# Editing a minibinder against Leucine rich repeat containing 20

The target was Leucine rich repeat containing 20, from Hominoidea.

Target sequence: MTTFSQLRELHLEGNFLHRLPSEVSALQHLKAIDLSRNQFQDFPEQLTALPALETINLEENEIVDVPVEKLAAMPALRSINLRFNPLNAEVRVIAPPLIKFDMLMSPEGARAPLP

Starting binder sequence: MEATFSNGSTVRIEREGDTLIIYLTNITSELEDDELDRIAEEVIEIFAEGFSLEEARPFDIKFYSLSQEDGGLERAFRFIELVERYLERYRQ

In silico complex, binder last:
């Protein structure tokens, strides 16, 4: 019996999170996660293990690098929002040829809108 | 359907069609399994009394957390797991 069998959506936006616990990798049926407006500096790699995940929102965090190859391999992922993160130039070069779904990024140096 | 944990953290549960919506506020790391279990049972028991469960259909779960820090997030997932266990009583 799989843990969290009915959990479809996680709405964790606007919190004080820097990381996700390992239990997240067990969310076999999770379709959407919103982690926008948190304090992630590292991409939460547990998300790449989720076979049903379709939507990731990481807008307005502090993420510099993402595992582009792992993201490209996710079977259900359709959209990832990385706007207003300080993504390094390597990500911006590597992602376009590998990513076949929506990957939202801000122009280099863009800052989140004021409240 | 709202309950308060011993440290002041809160849970609220709502139903929207076939979806159970769980709102947790500021779940912290000191909340122990027996309190999480007791509150999960209490909330689901009240939820089941307040709604007709004529059909044994699975509820999809949407989870919202407010004022949440790293240190308590594992406790929040433990609570959701317990909620799912108590919901199973009414599906079988």

All structures and binding outcomes described here were computed rather than measured.

## Ile61 to Asn, Glu81 to Thr

The starting binder was the first template, the running best against which a candidate was compared. Its Ile61, changed to Asn, paired backbones with target Gln6, Arg8 and Glu9 and rested against Gln6 and Leu7. Binder Glu81, changed to Thr, touched target Thr3 and Phe4.

The predicted effect was strongly negative. Asn61 still touched target Leu7 but paired only with Arg8, while Thr81 made no lasting contact. A polar residue may have suited this strand position poorly, although either edit could have been responsible.

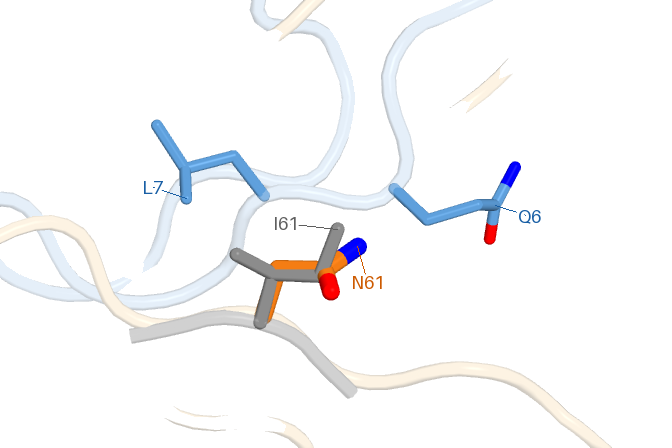
Ile61 to Asn near target Gln6 and Leu7, with the old side chain gray, the new one orange and target residues blue. The close-ups each come from a single predicted structure, whose polar contacts are dashed; the text counts only contacts that most of the models share.

## Phe63 to Met, Leu66 to Asn

Binder Phe63, which paired backbones with target Glu9 and His11 and touched Leu10 and Leu12, became Met. Binder Leu66, grazing target Asn15, became Asn.

Predicted binding was essentially unchanged, and the template stayed. Met63 lost target Leu12 but kept Leu10 and the pairing, suggesting that a flexible hydrophobic chain could replace the ring. Binder Gln68 let go of target Asn15 and Phe16.

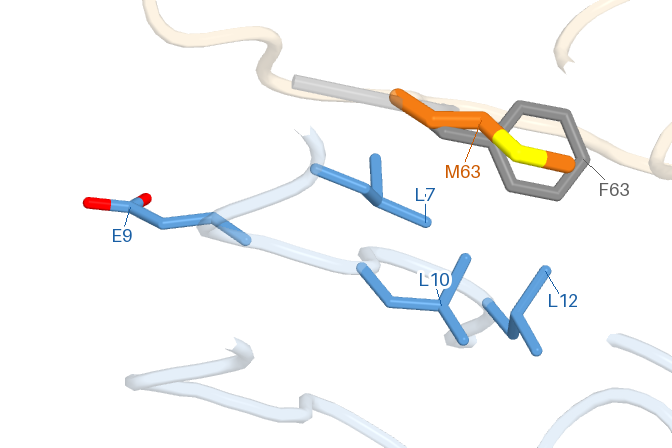
Phe63 to Met near target Leu7, Glu9, Leu10 and Leu12.

## Asp60 to Glu, Asp70 to Gln

Asp60 to Glu lengthened the binder's salt-bridge partner for target Arg8. Asp70 to Gln neutralized a residue that touched target Leu17, hydrogen-bonded to His18 and Arg19, and formed a salt bridge with the latter.

The pair was computed to be favorable, and this candidate became the template. Glu60 kept its salt bridge. Gln70 retained bonds to the backbone of target His18 and Arg19, which an amide can make without a charge. No new contact explained the gain.

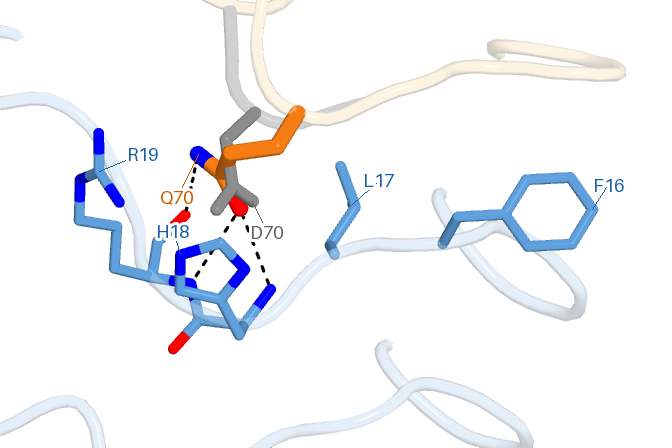
Asp70 to Gln near target Phe16, Leu17, His18 and Arg19.

## Glu60 to Val, Tyr64 to Met, Glu88 to Ala

Val replaced binder Glu60, the partner of target Arg8, and Met replaced Tyr64, which lay against target His11. Binder Glu88, skimming target Ser5 and Gln6, became Ala.

Predicted binding was weaker, and the edits were dropped. Val60 and Met64 kept the same neighbors, but the salt bridge disappeared, a plausible part of the cost.

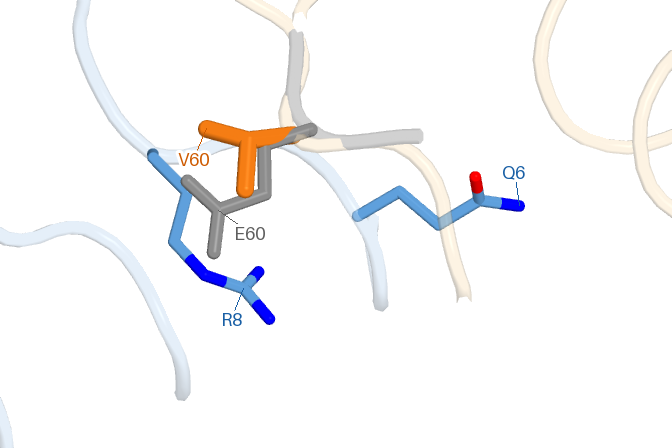
Glu60 to Val near target Gln6 and Arg8.

## Phe59 to Gln, Ile61 to Thr, Glu84 to Ser

Phe59 to Gln altered a binder residue that brushed target Gln6, and Ile61 to Thr altered the paired strand. Glu84 to Ser shortened a side chain bonded to the backbone of target Ser5, Gln6 and Leu7.

These edits were predicted to destabilize the complex greatly. No reliable binding arrangement emerged, so the new contacts were unknown. Ser may have been too short to reach the target backbone.

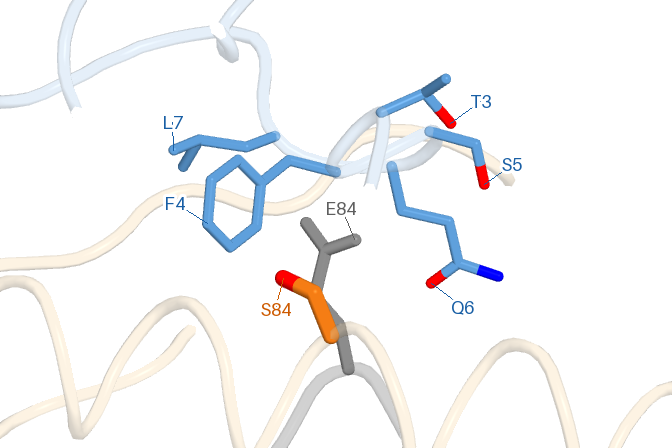
Glu84 to Ser with target Thr3 through Leu7.

## Lys62 to Asp, Gln68 to Asn

Binder Lys62, salt-bridged to target Glu9, became Asp. Binder Gln68, whose backbone bonded to target Asn15 and Phe16, became Asn.

The candidate was computed to be highly unfavorable. Asp62 found a salt bridge with target Arg8 but sat near the like-charged Glu9, and Asn68 only grazed its former partners. Repulsion and a loosened loop may both have contributed.

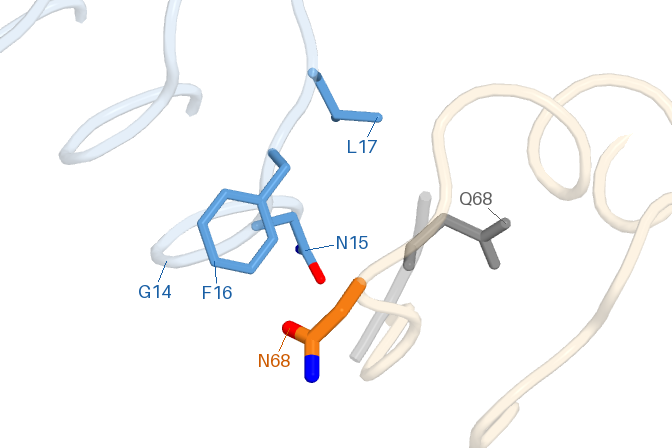
Gln68 to Asn near target Gly14, Asn15, Phe16 and Leu17.

## Thr28 to Ser, Phe63 to Pro, Glu81 to Ala

Thr28 to Ser lay outside the binder's contact surface. Phe63 to Pro changed the residue paired with target Glu9 and His11, and Glu81 to Ala trimmed a neighbor of target Phe4.

Predicted binding was much weaker. Pro63 lost the bond to target Glu9, and binder Ile61 lost those to target Gln6 and Arg8. Ala81 made no stable contact. Proline has no backbone NH to donate, so it probably disrupted the strand pairing.

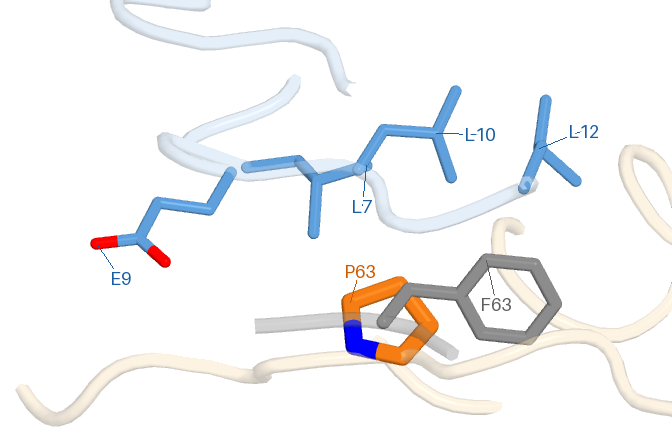
Phe63 to Pro near target Leu7, Glu9, Leu10 and Leu12.

## Ile46 to Leu, Phe59 to Ile, Phe63 to Met

This candidate combined Ile46 to Leu, off the interface, with Phe59 to Ile, at the fringe of target Gln6, and Phe63 to Met, against target Leu10.

The predicted effect was positive, and all three edits entered the template. Met63 preserved the ring's contact and the backbone pairing, while binder Glu81 gained target Thr3 and binder Gln68 lost its bond to target Phe16. These small shifts did not explain the gain or single out an edit.

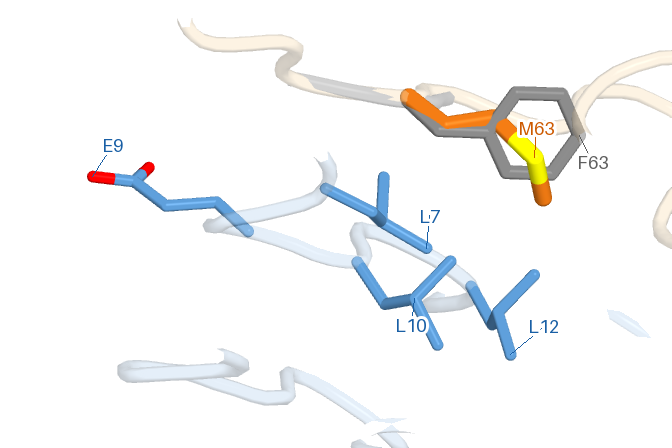
Phe63 to Met beside target Leu7, Glu9, Leu10 and Leu12.

## Thr25 to Leu, Ala48 to Phe, Ile80 to Leu

Thr25 to Leu and Ala48 to Phe changed binder residues with no lasting target contact. Ile80 to Leu reshaped a side chain nestled against target Phe4 and Leu7.

The predicted effect was neutral, leaving the template in place. Leu80 touched the same pair, which apparently accepted either isomer.

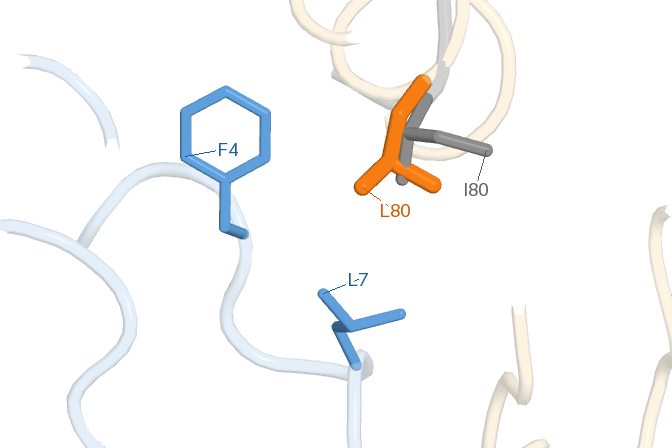
Ile80 to Leu near target Phe4 and Leu7.

## Leu73 to Ala, Ile80 to Met

Binder Leu73, lying against target Leu17 and Pro21, became Ala. Ile80 on the same helix, beside target Phe4 and Leu7, became Met.

Together they were predicted to destabilize the complex severely. Ala73 no longer reached target Leu17, and Met80 lost target Leu7. Poorer hydrophobic packing along the helix was the likely cause.

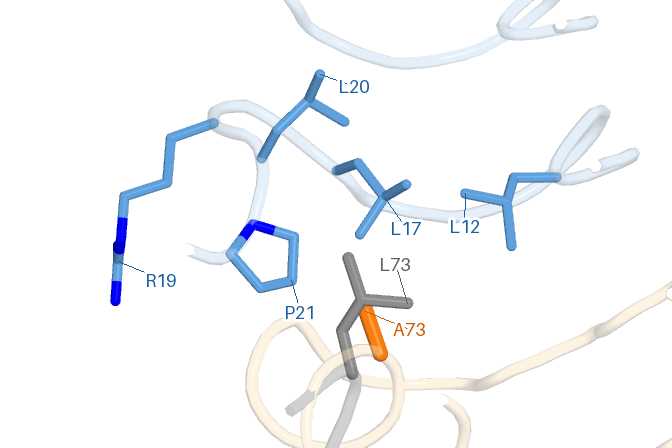
Leu73 to Ala near target Leu12, Leu17, Arg19, Leu20 and Pro21.

## Lys62 to Tyr, Gln68 to Ser, Arg85 to Met

Lys62 to Tyr replaced the binder's charged partner for target Glu9, and Gln68 to Ser shortened a residue resting on target Asn15. Arg85 to Met changed one that scarcely reached target Met1.

The predicted effect was large and negative. Tyr62 touched target Arg8 and Glu9 without a salt bridge, Ser68 kept only its backbone bond to target Asn15, and Met85 had no stable partner. The cost could not be assigned to one edit.

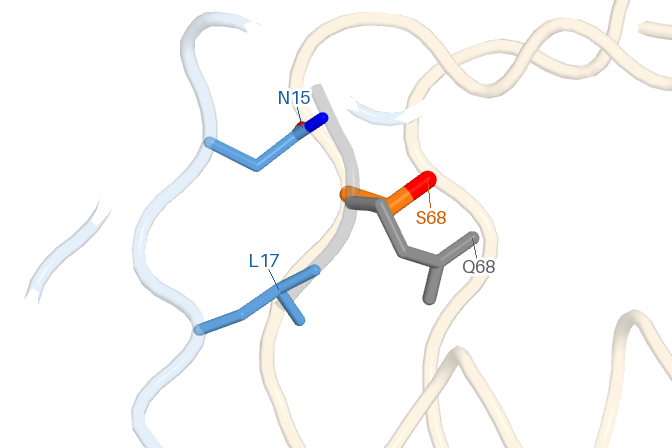
Gln68 to Ser near target Asn15 and Leu17.

## Ser65 to Asn, Leu66 to Glu

Binder Ser65, bonded through its backbone to target His11 and Asn15, became Asn. Its neighbor Leu66, in glancing contact with target Asn15, became Glu.

The edits were computed to be unfavorable. Asn65 kept both bonds and reached target Leu12, but binder Gln68 lost hold of target Asn15. The adjoining loop may have been disturbed, though a similar loss had been tolerated earlier.

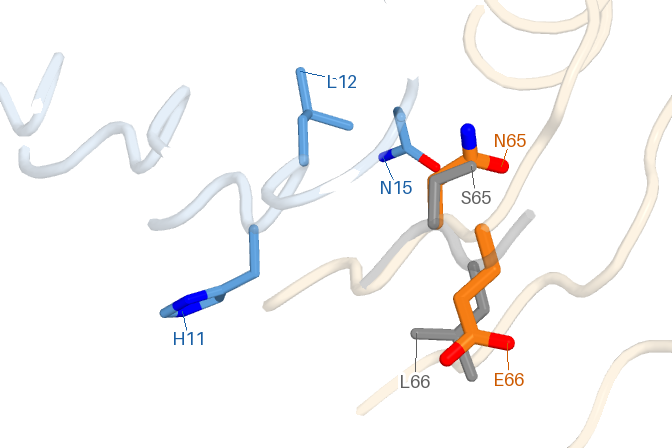
Ser65 to Asn and Leu66 to Glu near target His11, Leu12 and Asn15.

## Glu60 to Leu, Glu74 to Leu, Glu84 to Lys

Leu replaced both binder Glu60, salt-bridged to target Arg8, and binder Glu74, near the like-charged target Glu23. Glu84 to Lys reversed the charge of the residue bonded to the target backbone from Phe4 to Leu7.

Predicted binding was far weaker, and the binder could not be placed with confidence. Lysine's side chain cannot accept hydrogen bonds from backbone NH groups as a carboxylate can. That change and the missing acid at position 60 probably outweighed any relief of repulsion.

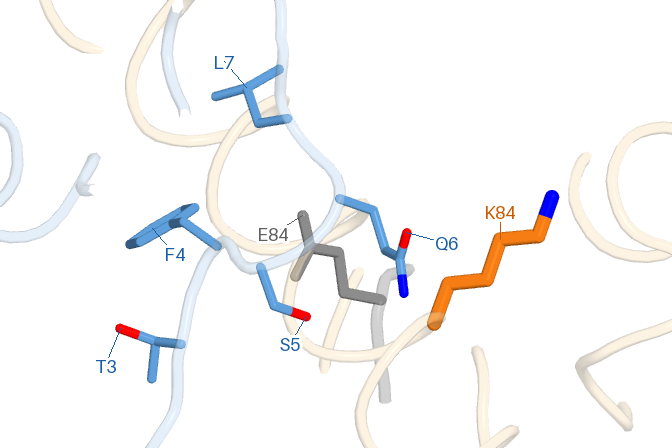
Glu84 to Lys, laid onto the template's pose, near target Thr3 through Leu7.

## Glu60 to Asp, Ser67 to Glu, Glu69 to Leu

Glu60 to Asp restored the shorter acid opposite target Arg8. In the binder loop, Ser67, whose backbone bonded to target Asn15, became Glu, and Glu69, brushing target Leu17, became Leu.

This combination was computed to be strongly unfavorable. Asp60 kept the salt bridge, Glu67 lost the bond, and Leu69 merely skimmed target Phe16. An altered loop may have contributed, but the contacts did not explain so large a penalty.

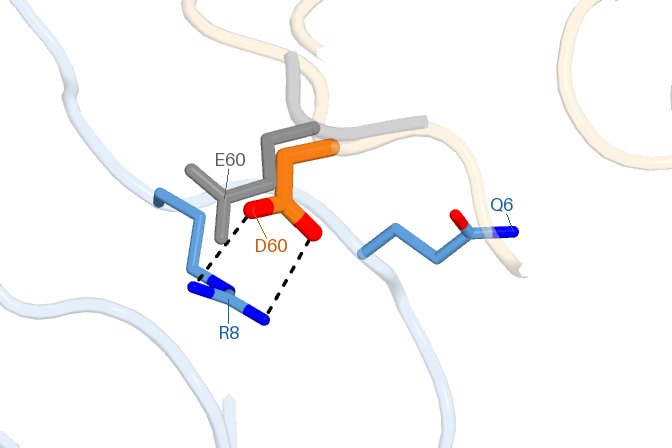
Glu60 to Asp near target Gln6 and Arg8.

## Lys62 to Glu, Ile80 to Leu

Lys62 to Glu reversed the binder charge facing target Glu9, while Ile80 to Leu revisited the site beside target Phe4 and Leu7.

Predicted binding hardly moved, and the template was retained. Glu62 sat near the like-charged target Glu9, and Leu80 kept only target Leu7. The salt bridge thus appeared dispensable, making its loss alone an unlikely explanation for the earlier Asp62 and Tyr62 candidates.

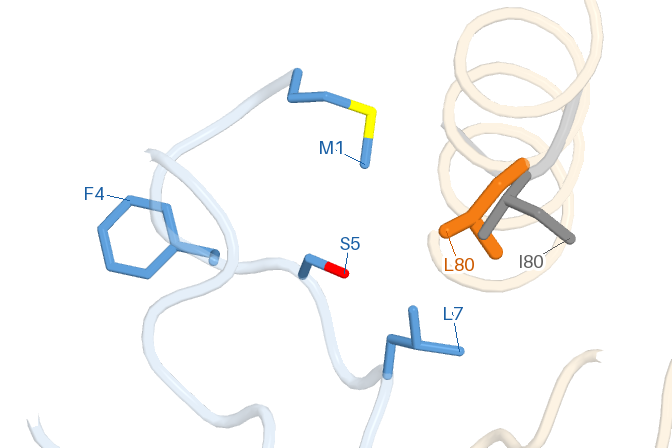
Ile80 to Leu near target Met1, Phe4, Ser5 and Leu7.

## Gln68 to Asn, Gln70 to Asp, Phe77 to Arg

Binder Gln68, on target Asn15, became Asn, and binder Gln70, on target Leu17 through Arg19, became Asp. Phe77 to Arg replaced a ring surrounded by target Phe4, Leu10, Pro21, Glu23 and Val24.

The predicted effect was negative, and the binder shifted. Asn68 took over the site that Asp70 vacated, Arg77 touched only target Phe4, and binder Glu60 lost its salt bridge. A charge in the largely hydrophobic patch plausibly drove the rearrangement.

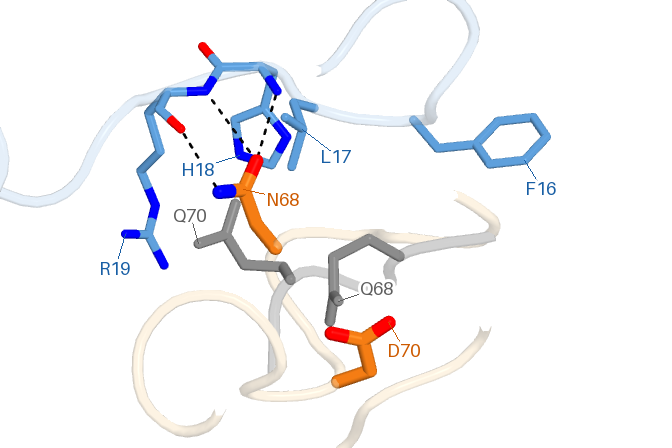
Gln68 to Asn and Gln70 to Asp near target Phe16 through Arg19, with the old binder laid onto the new pose.

## Gln68 to Glu, Gln70 to Met, Ile80 to Leu

Gln68 to Glu added charge beside target Asn15, and Gln70 to Met replaced the amide bonded to the backbone of target His18 and Arg19. Ile80 to Leu again faced target Phe4 and Leu7.

The edits were predicted to destabilize the complex. Glu68 left target Asn15, and Met70 touched target Arg19 and Pro21 without hydrogen bonds. Since Leu80 kept its contacts and had been tolerated before, the lost polar interactions were the likelier cause.

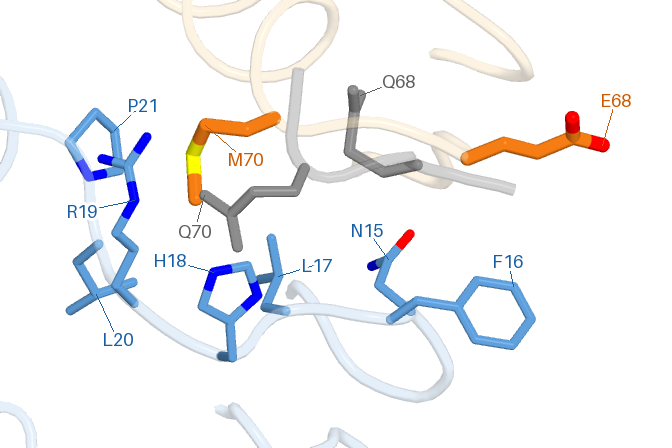
Gln70 to Met and Gln68 to Glu near target Asn15 through Pro21.

## Ile61 to Trp, Gln68 to Leu, Glu69 to Trp

Ile61 to Trp enlarged the binder strand residue against target Gln6 and Leu7. Gln68 to Leu and Glu69 to Trp changed loop residues that touched target Asn15 and grazed target Leu17, respectively.

Predicted binding was much weaker. Trp61 kept the pairing, Leu68 added target Phe16 and Leu17, and Trp69 met target Phe16, but binder Glu84 lost bonds to target Ser5 and Leu7. Bulk may have strained the fit, though the contacts explained this only partly.

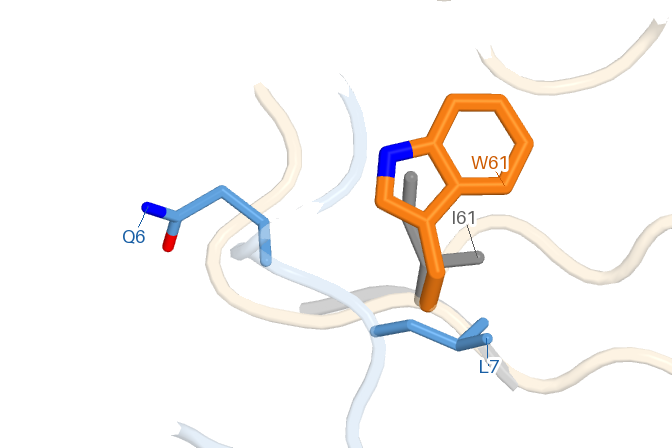
Ile61 to Trp near target Gln6 and Leu7.

## The final design and what the predictions favor

The best design was the eighth candidate, carrying Ile46 to Leu, Phe59 to Ile, Asp60 to Glu, Phe63 to Met and Asp70 to Gln. Its predicted binding was stronger than the starting binder's, and its interface was modelled with confidence.

Final binder sequence: MEATFSNGSTVRIEREGDTLIIYLTNITSELEDDELDRIAEEVIELFAEGFSLEEARPIEIKMYSLSQEQGGLERAFRFIELVERYLERYRQ

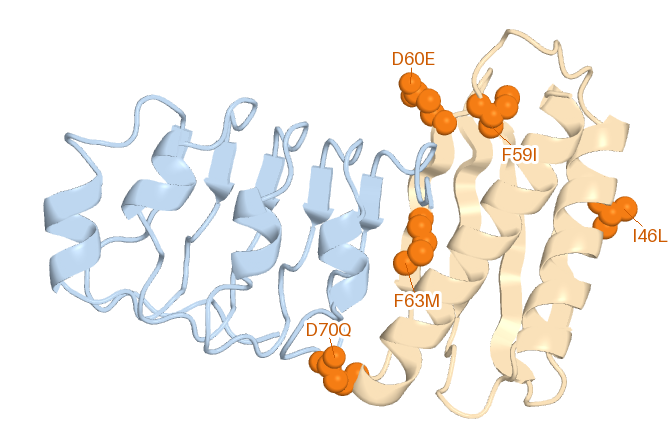
The final complex, with the target pale blue, the binder pale orange and side chains that differ from the start as orange spheres.

The predictions favored a binder strand that paired its backbone with the target through positions 61, 63 and 65. It was best served by Ile at 61, hydrophobic Met or Phe at 63, and an acid at 60 facing target Arg8. A positive charge at 62 appeared optional.

On the binder helix, they favored Leu73, Phe77 and Ile or Leu at 80 to cover the target's hydrophobic surface around Phe4, Leu7, Leu17 and Pro21. Polar side chains flanked this patch, with Gln70 and Glu84 hydrogen-bonding to the backbone of target loops.

Because edits always came in groups, the features to avoid remained inferences: proline in the paired strand, polar or very bulky residues at 61, a small residue at 73, a charge at 77, loss of side-chain hydrogen-bond acceptors at 70 or 84, and remodelling of the binder loop from 67 to 69.